User: The target is U-scoloptoxin(16)-Er6a from Ethmostigmus rubripes.

Target sequence: WLSIGKIAIKDGKCDPKNGNLYAIGEKWYNDEDCFEITCIQGDKGSVAQQVASCPVHAVKPGCELVFPGGTYPKCCPYYECPNS

Starting binder: NKIEIIKKKIKESFSGYDAEFDFSIEDGDLLVKILLDKDPPSFIYEAVGIDYEDNSALILYYRRKKAKLTKIKLN

Modelled complex:
Amino acid sequence: WLSIGKIAIKDGKCDPKNGNLYAIGEKWYNDEDCFEITCIQGDKGSVAQQVASCPVHAVKPGCELVFPGGTYPKCCPYYECPNS
Amino acid sequence: NKIEIIKKKIKESFSGYDAEFDFSIEDGDLLVKILLDKDPPSFIYEAVGIDYEDNSALILYYRRKKAKLTKIKLN
């Protein structure tokens, strides 16, 4: 899923308030939510953040939804089935 | 018809929020992504899996490495 949201701007760059500034086209990661975030051009010289999120999963009876570690997309959940 | 009932009930569950919904059909399954709290930009999503057992739908909500399975009745 790609979503576009507001973000603070500083010196023409995205400021996610994490101690860094990101130019248009640069990416950073939110590992807790498993997001990849890209600074993009916004309206009238502003900036915006584009968020990439994991695919959704249908219910699979008999399987367990596993949340691996790492950065997007490695942290995206997947099913583990006992008799796979 | 069951799919439209499920979509309506999901939307009703989030009527108190500023929510965006993206529904899709994949291999006969209804999937949804729900975006909450768009202002300030804090992206929250929940994924839903549907199972049509006993005139009910099973909905799996997950966020932040936690999952919750909910059952809703189809009237």
């Amino acid at each position: 899923w790609l979503s576009i949201g507001k973000i603070a701007i500083k010196d023409g760059k995205c400021d996610p308030k994490n101690g860094n500034l990101y130019a248009i086209g640069e990416k950073w990661y939110n590992d807790e939510d498993c997001f990849e975030i890209t600074c993009i051009q916004g309206d009238k010289g502003s900036v915006a953040q584009q968020v990439a999120s994991c695919p959704v999963h249908a219910v699979k009876p008999g399987c367990e939804l596993v949340f691996p570690g790492g950065t997007y997309p490695k942290c995206c959940p997947y099913y583990e089935c006992p008799n796979s | 018809n069951k799919i439209e009932i499920i979509k309506k009930k999901i939307k009703e569950s989030f009527s108190g929020y500023d929510a965006e919904f993206d529904f899709s059909i994949e291999d006969g399954d209804l999937l949804v992504k729900i975006l909450l709290d768009k202002d300030p930009p804090s992206f929250i999503y929940e994924a839903v899996g549907i199972d049509y057992e006993d005139n009910s739908a099973l909905i799996l909500y997950y966020r932040r490495k936690k999952a919750k399975l909910t059952k809703i009745k189809l009237n």

Reply: Every structure and binding effect discussed here is a computed prediction, and none is a measurement.

User: The first round makes the replacement D29Q in the binder's second strand. What happens?

Reply: Predicted binding is unchanged and remains poor. The binder has no reliable placement on the target with either Asp29 or Gln29, so there are no contacts to compare. The starting design remains the incumbent, meaning the best design so far.

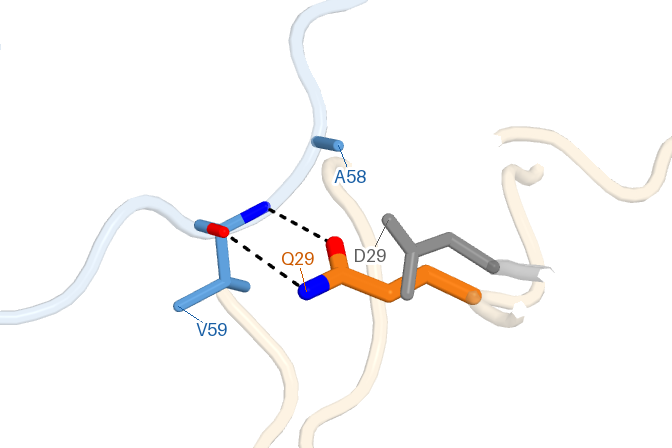
D29Q near target Ala58 and Val59, with the old binder laid onto the new pose, the old side chain in gray, the new one in orange and target residues in blue. These views use one predicted model apiece and draw its polar contacts as dashes; the text goes by what most predictions agree on, which may be fewer bonds.

User: What about P41F, in a binder loop?

Reply: It fares just as poorly in the prediction. Exchanging rigid Pro41 for an aromatic side chain leaves the binder's position uncertain, and the replacement is dropped.

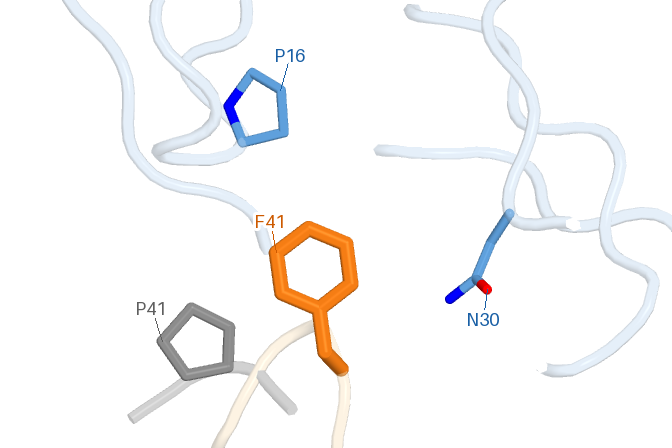
P41F near target Pro16 and Asn30, with the old binder overlaid on the new pose.

User: And F43W, in the third strand?

Reply: Predicted binding is no better and no worse. Tryptophan offers a larger ring system than binder Phe43, but no convincing complex emerges, so the incumbent stands.

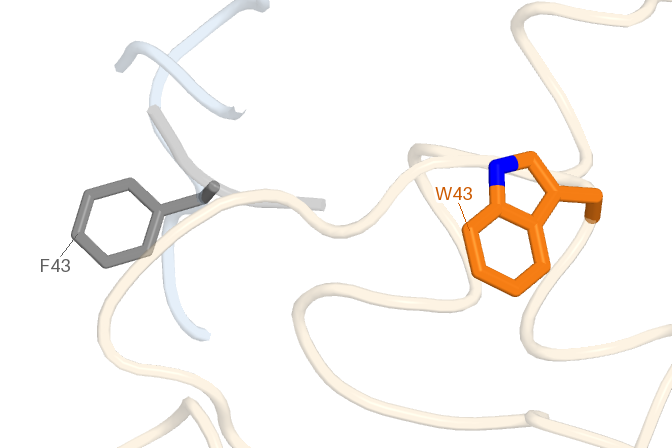
F43W with the old binder overlaid on the new pose and no target residue near enough to draw.

User: What does K33F do in the second strand?

Reply: It leaves predicted binding equally poor. Binder Lys33 gives up its positive charge for a hydrophobic ring, yet neither version docks in a way that can be trusted. Lysine stays.

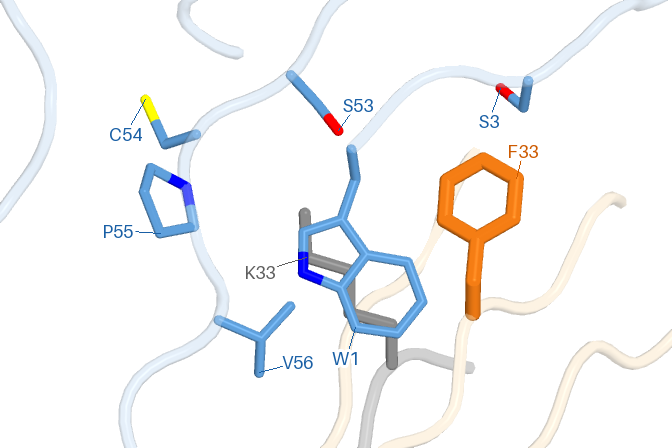
K33F with target Trp1, Ser3 and Ser53 through Val56.

User: How about K33L at the same position?

Reply: It comes out level with the starting design in the prediction. A branched aliphatic side chain also leaves the binding arrangement unresolved, and it is not kept.

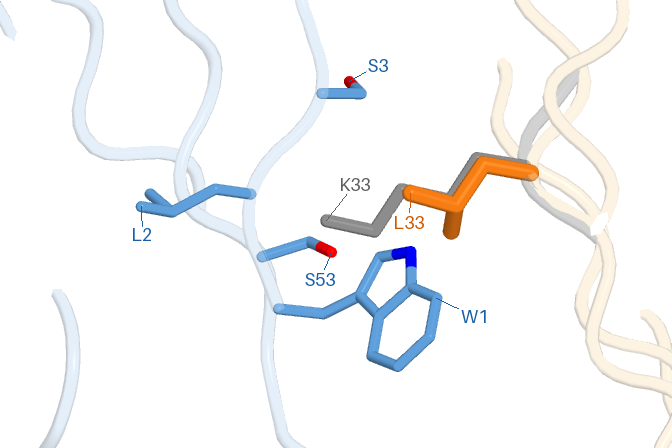
K33L near target Trp1, Leu2, Ser3 and Ser53, with the old binder superimposed on the new pose.

User: What comes of A67M, in the fifth strand?

Reply: Predicted binding is again unchanged. Methionine reaches farther than binder Ala67, but there is still no dependable interface in which to judge that reach. The starting design carries on.

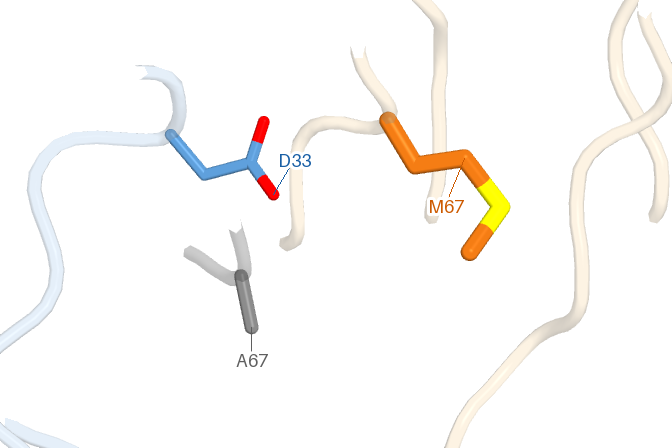
A67M near target Asp33, with the old binder superimposed on the new pose.

User: And E46I, in the third strand?

Reply: It is predicted to be advantageous, and this design becomes the incumbent. The binder now has a credible placement on the target. Its Ile46 only grazes target Val56, however, so direct contact does not explain the gain. Isoleucine is beta-branched and favors strands more than glutamate does, so it may steady this strand. Removing a negative charge could also contribute.

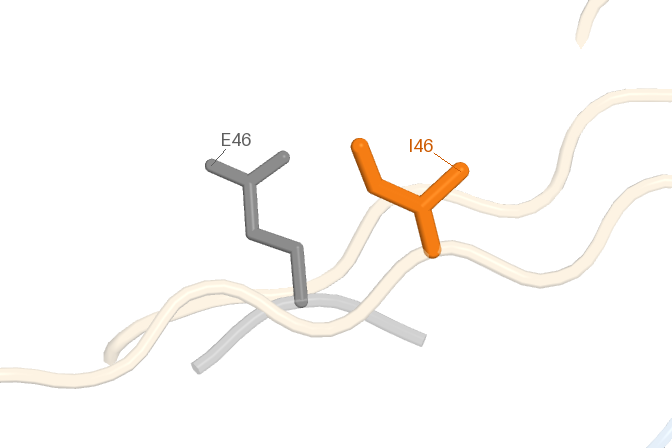
E46I with the old binder laid onto the new pose and no target residue close enough to show.

User: With Ile46 in place, how does the loop replacement D39Y fare?

Reply: It is predicted to be tolerated, without a clear gain. Binder Asp39 only brushes target Ala8 and Lys17, whereas Tyr39 rests against both, reaches target Ile7 and hydrogen-bonds to the Ala8 backbone. Elsewhere, binder Ser42 gains a hydrogen bond to target Asp33, but the losses include binder Phe43 against target Trp1 and the bond from binder Glu20 to target Ser3. These exchanges may cancel out. Asp39 stays.

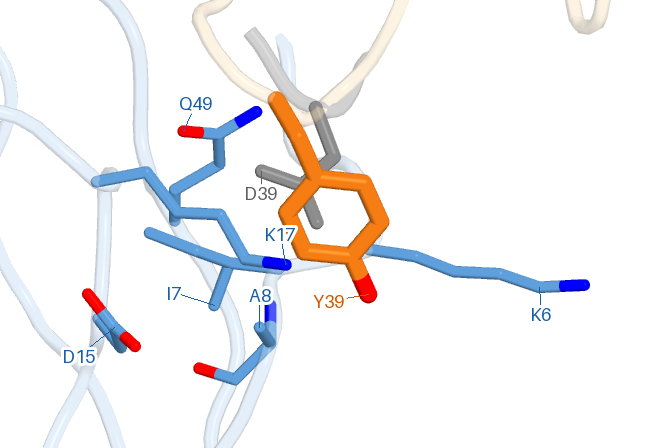
D39Y with target Lys6, Ile7, Ala8, Asp15, Lys17 and Gln49.

User: What about K65M, in another loop?

Reply: Predicted binding is essentially unchanged, and the incumbent holds. Binder Lys65 and Met65 both lie against target Phe67, which suggests that the ring needs a stretch of nonpolar chain more than a charge. Binder Asp22 and Tyr62 gain hydrogen bonds to the target while binder Glu20 loses its own, with no net benefit.

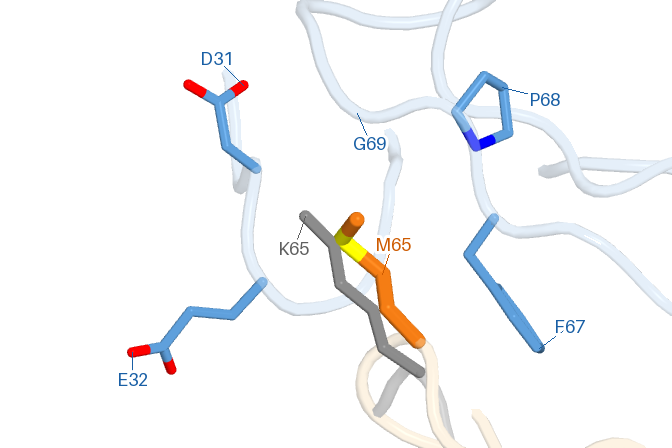
K65M with target Asp31, Glu32, Phe67, Pro68 and Gly69.

User: The next round tries K33V. How does it do?

Reply: It comes out about even in the prediction. Binder Lys33 touches target Trp1, Pro55 and Val56, and hydrogen-bonds to target Ser53 and the Cys54 backbone. Val33 retains only the contacts with Trp1 and Val56. The lysine's hydrogen bonds therefore seem dispensable, perhaps because they do little more than repay the cost of taking its charged tip out of water. Valine is not adopted.

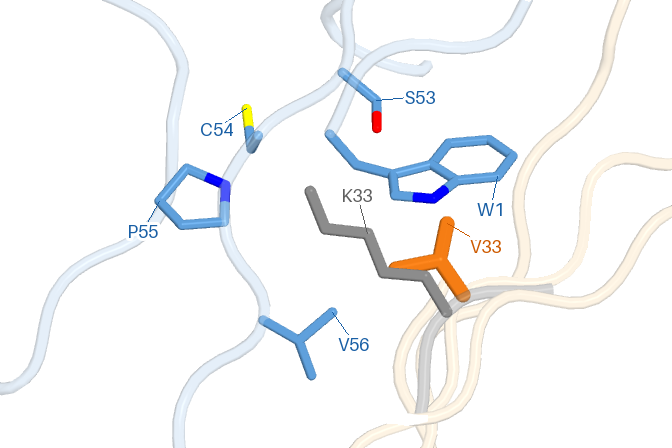
K33V with target Trp1 and Ser53 through Val56.

User: And L31T, along the same strand?

Reply: It is predicted to diminish binding and is discarded. Binder Leu31 sits against target Val56 and Ala58, and with Thr31 the binder loses its reliable placement. Threonine is shorter and carries a hydroxyl, so it probably covers this nonpolar patch less well.

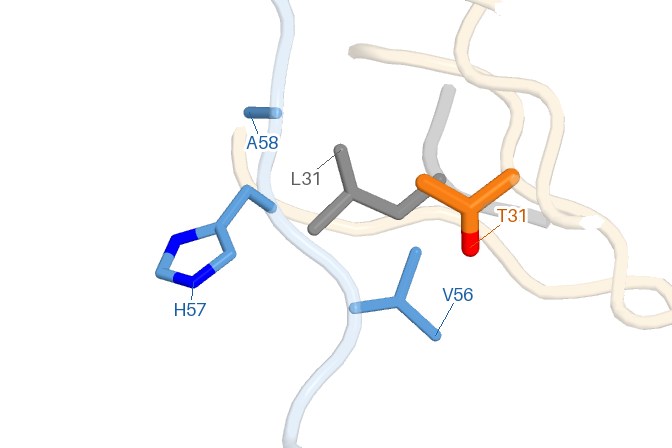
L31T with target Val56, His57 and Ala58.

User: What happens with P41R?

Reply: Predicted binding is sharply reduced, so proline stays. Binder Pro41 lies against target Phe35, while the Arg41 design has no trustworthy docked arrangement. A long, charged side chain may be a poor substitute for a compact ring on this hydrophobic surface, and the loop may also miss proline's backbone restraint.

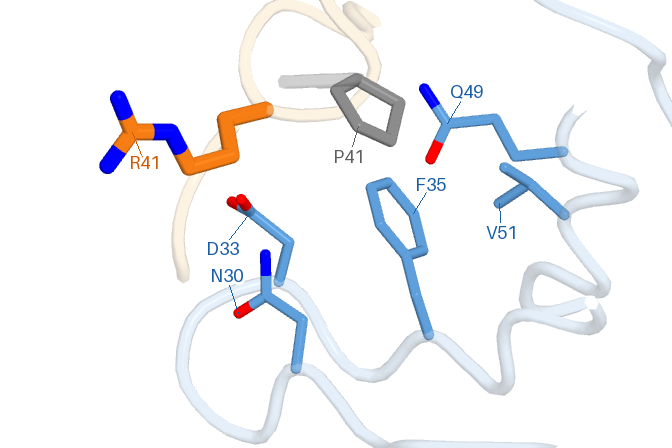
P41R with target Asn30, Asp33, Phe35, Gln49 and Val51.

User: How does K33L fare on the design carrying Ile46?

Reply: It is predicted to be tolerated, but does not displace the incumbent. Of the lysine's contacts, binder Leu33 keeps only target Trp1. Binder Tyr45 and Leu58 pick up contacts with target Ser53 and Pro61, respectively. Possibly offsetting these, binder Asp29 loses its hydrogen bond to the target Val59 backbone, and binder Leu31 parts from target Ala58.

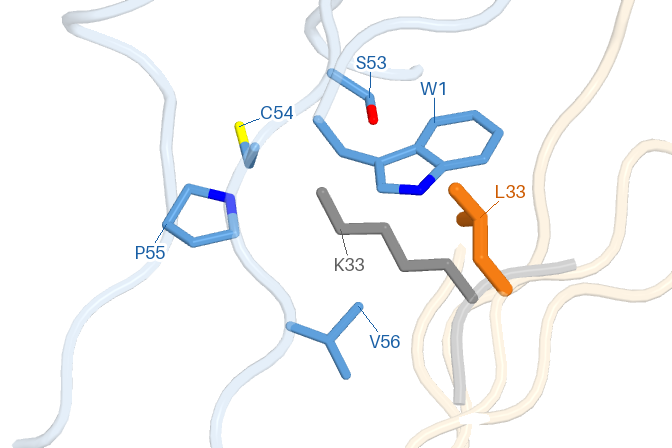
K33L with target Trp1, Ser53, Cys54, Pro55 and Val56.

User: And K33M?

Reply: Predicted binding stays about the same, and Lys33 remains. Binder Met33 preserves the contacts with target Trp1, Pro55 and Val56 without the lysine's hydrogen bonds, again suggesting that nonpolar contact is enough here. Binder Leu58 also gains target Pro61, while binder Pro41 loses its contact with target Phe35.

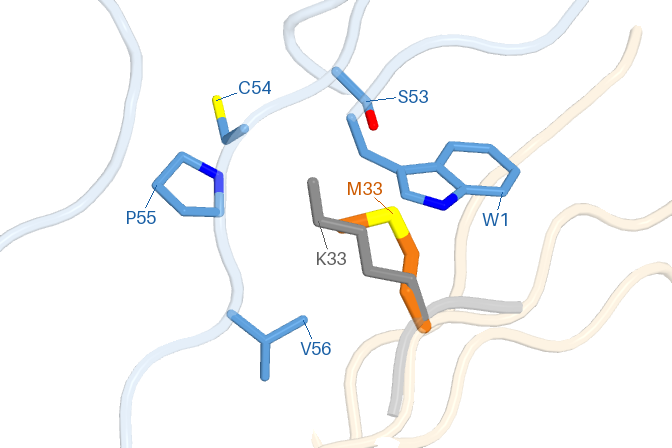
K33M with target Trp1 and Ser53 through Val56.

User: What does P41Q do?

Reply: It comes out behind in the prediction, though less severely than P41R, and is dropped. Where binder Pro41 meets target Phe35, Gln41 leaves the whole complex uncertain. Since K33M loses that same contact at no evident cost, the contact alone is unlikely to explain this. Proline's shaping of the loop, or the cost of putting a polar group there, may matter more.

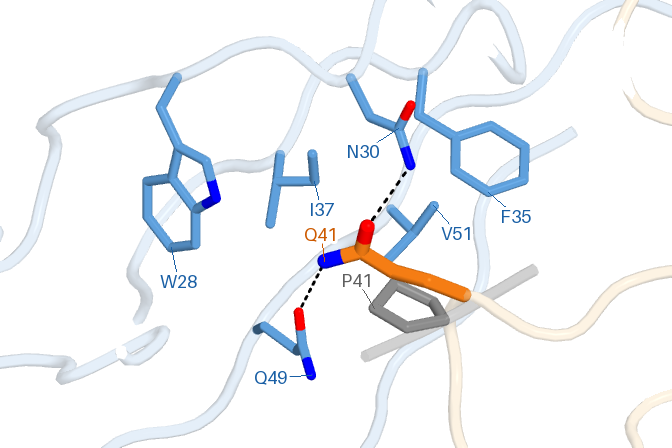
P41Q with target Trp28, Asn30, Phe35, Ile37, Gln49 and Val51.

User: How about L35R, in the second strand?

Reply: It is predicted to be tolerated, leaving the incumbent in place. Binder Leu35 leans on target Trp1, whereas Arg35 hydrogen-bonds to target Ser3, so one interaction may stand in for the other. Binder Arg64 also reaches target Asp33, but binder Glu20 and Lys33 lose their bonds to target Ser3 and Ser53, and binder Pro41 leaves target Phe35.

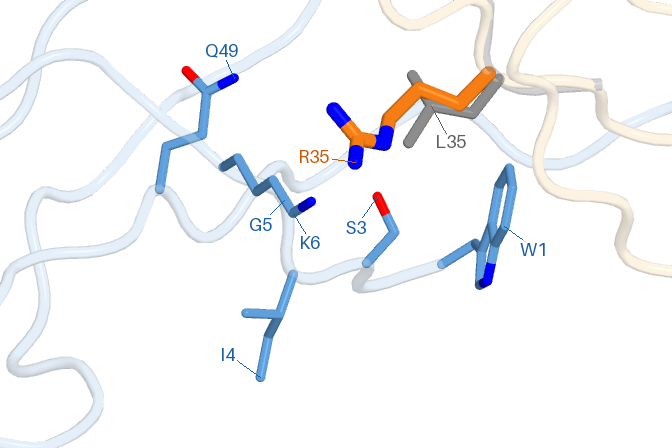
L35R with target Trp1, Ser3 through Lys6, and Gln49.

User: What comes of D29Q on the design carrying Ile46?

Reply: Predicted binding is improved, and Gln29 joins Ile46 in a new incumbent. Like binder Asp29, Gln29 touches target Ala58 and hydrogen-bonds to the target Val59 backbone, but it also nestles against Val59. A longer, neutral side chain plausibly suits this nonpolar loop better than a carboxylate. Farther away, binder Tyr45 meets target Cys54, binder Tyr62 bonds to the target Pro55 backbone, and binder Arg64 reaches target Asp33, although binder Lys33 loses touch with Pro55.

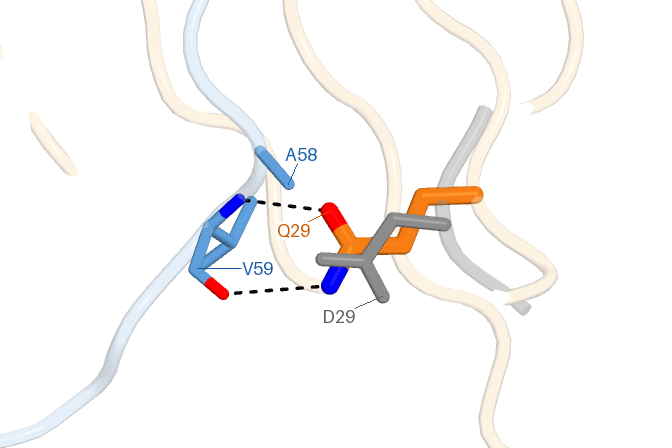
D29Q with target Ala58 and Val59.

User: And K33L, with both Gln29 and Ile46 present?

Reply: It is predicted to boost binding and is carried forward. Binder Leu33 gives up the lysine's hydrogen bonds to target Ser53 and Cys54 but stays against target Trp1 and Val56. Binder Tyr45 now bonds to the Cys54 backbone and rests on target Pro55, apparently taking over part of the lysine's role.

The previous K33L round differs only in having Asp29, so the benefit depends on the residue at binder position 29. Gln29 may hold the strand in place, since the Val59 hydrogen bond and the Ala58 contact lost in that round both survive here.

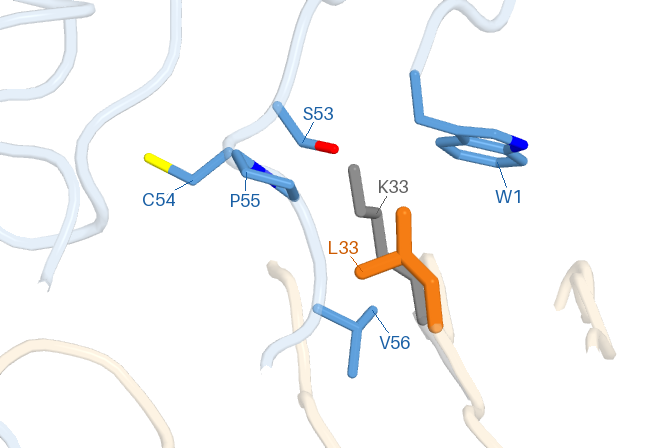
K33L with target Trp1 and Ser53 through Val56.

User: What does L35S do to this incumbent?

Reply: It is predicted to be damaging, so leucine stays. Binder Leu35 lies against target Trp1, but Ser35 makes no consistent contact. Binder Glu20 also loses target Trp1 and Ser3, and binder Leu33 loses target Val56. Gains elsewhere, including a salt bridge from binder Arg64 to target Glu32, do not compensate. Given that arginine is tolerated on an earlier incumbent, serine's problem is probably short reach more than polarity.

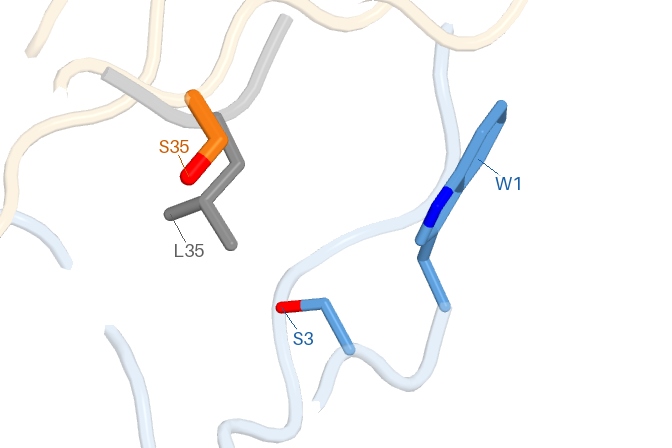
L35S with target Trp1 and Ser3.

User: Which design is best overall, and what does this target want from a binder?

Reply: The best carries E46I, D29Q and K33L. It comes out far ahead of the start in the prediction, with moderate confidence in its interface.

Its sequence is: NKIEIIKKKIKESFSGYDAEFDFSIEDGQLLVLILLDKDPPSFIYIAVGIDYEDNSALILYYRRKKAKLTKIKLN

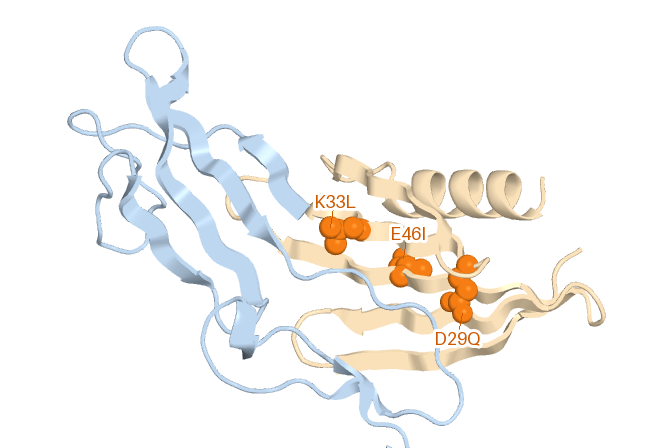
The whole final complex, with the target in pale blue, the binder in pale orange and the side chains that differ from the start as orange spheres.

The predictions favor a largely nonpolar strand face covering target Trp1 and the loop from Cys54 to Val59. On the binder, that means leucine at 31, a side chain with enough reach at 35, and neutral glutamine at 29 paired with leucine at 33. They also favor isoleucine over glutamate at 46, probably for an indirect reason, and proline at 41, beside target Phe35, Ile37 and Val51.

Aromatic residues fill out the modelled interface, although no round establishes their individual worth. Binder Phe43 contacts target Trp1, Phe35 and Val51, while binder Tyr45 and Tyr62 combine nonpolar contact with hydrogen bonds to the target's loop backbone. Binder Arg64 adds a salt bridge to target Asp33.

The choices to avoid in the binder, according to the predictions, are threonine at 31, serine at 35, and flexible polar residues such as glutamine or especially arginine at 41. What they favor overall is hydrophobic coverage supported by neutral side chains that hydrogen-bond to the target's backbone.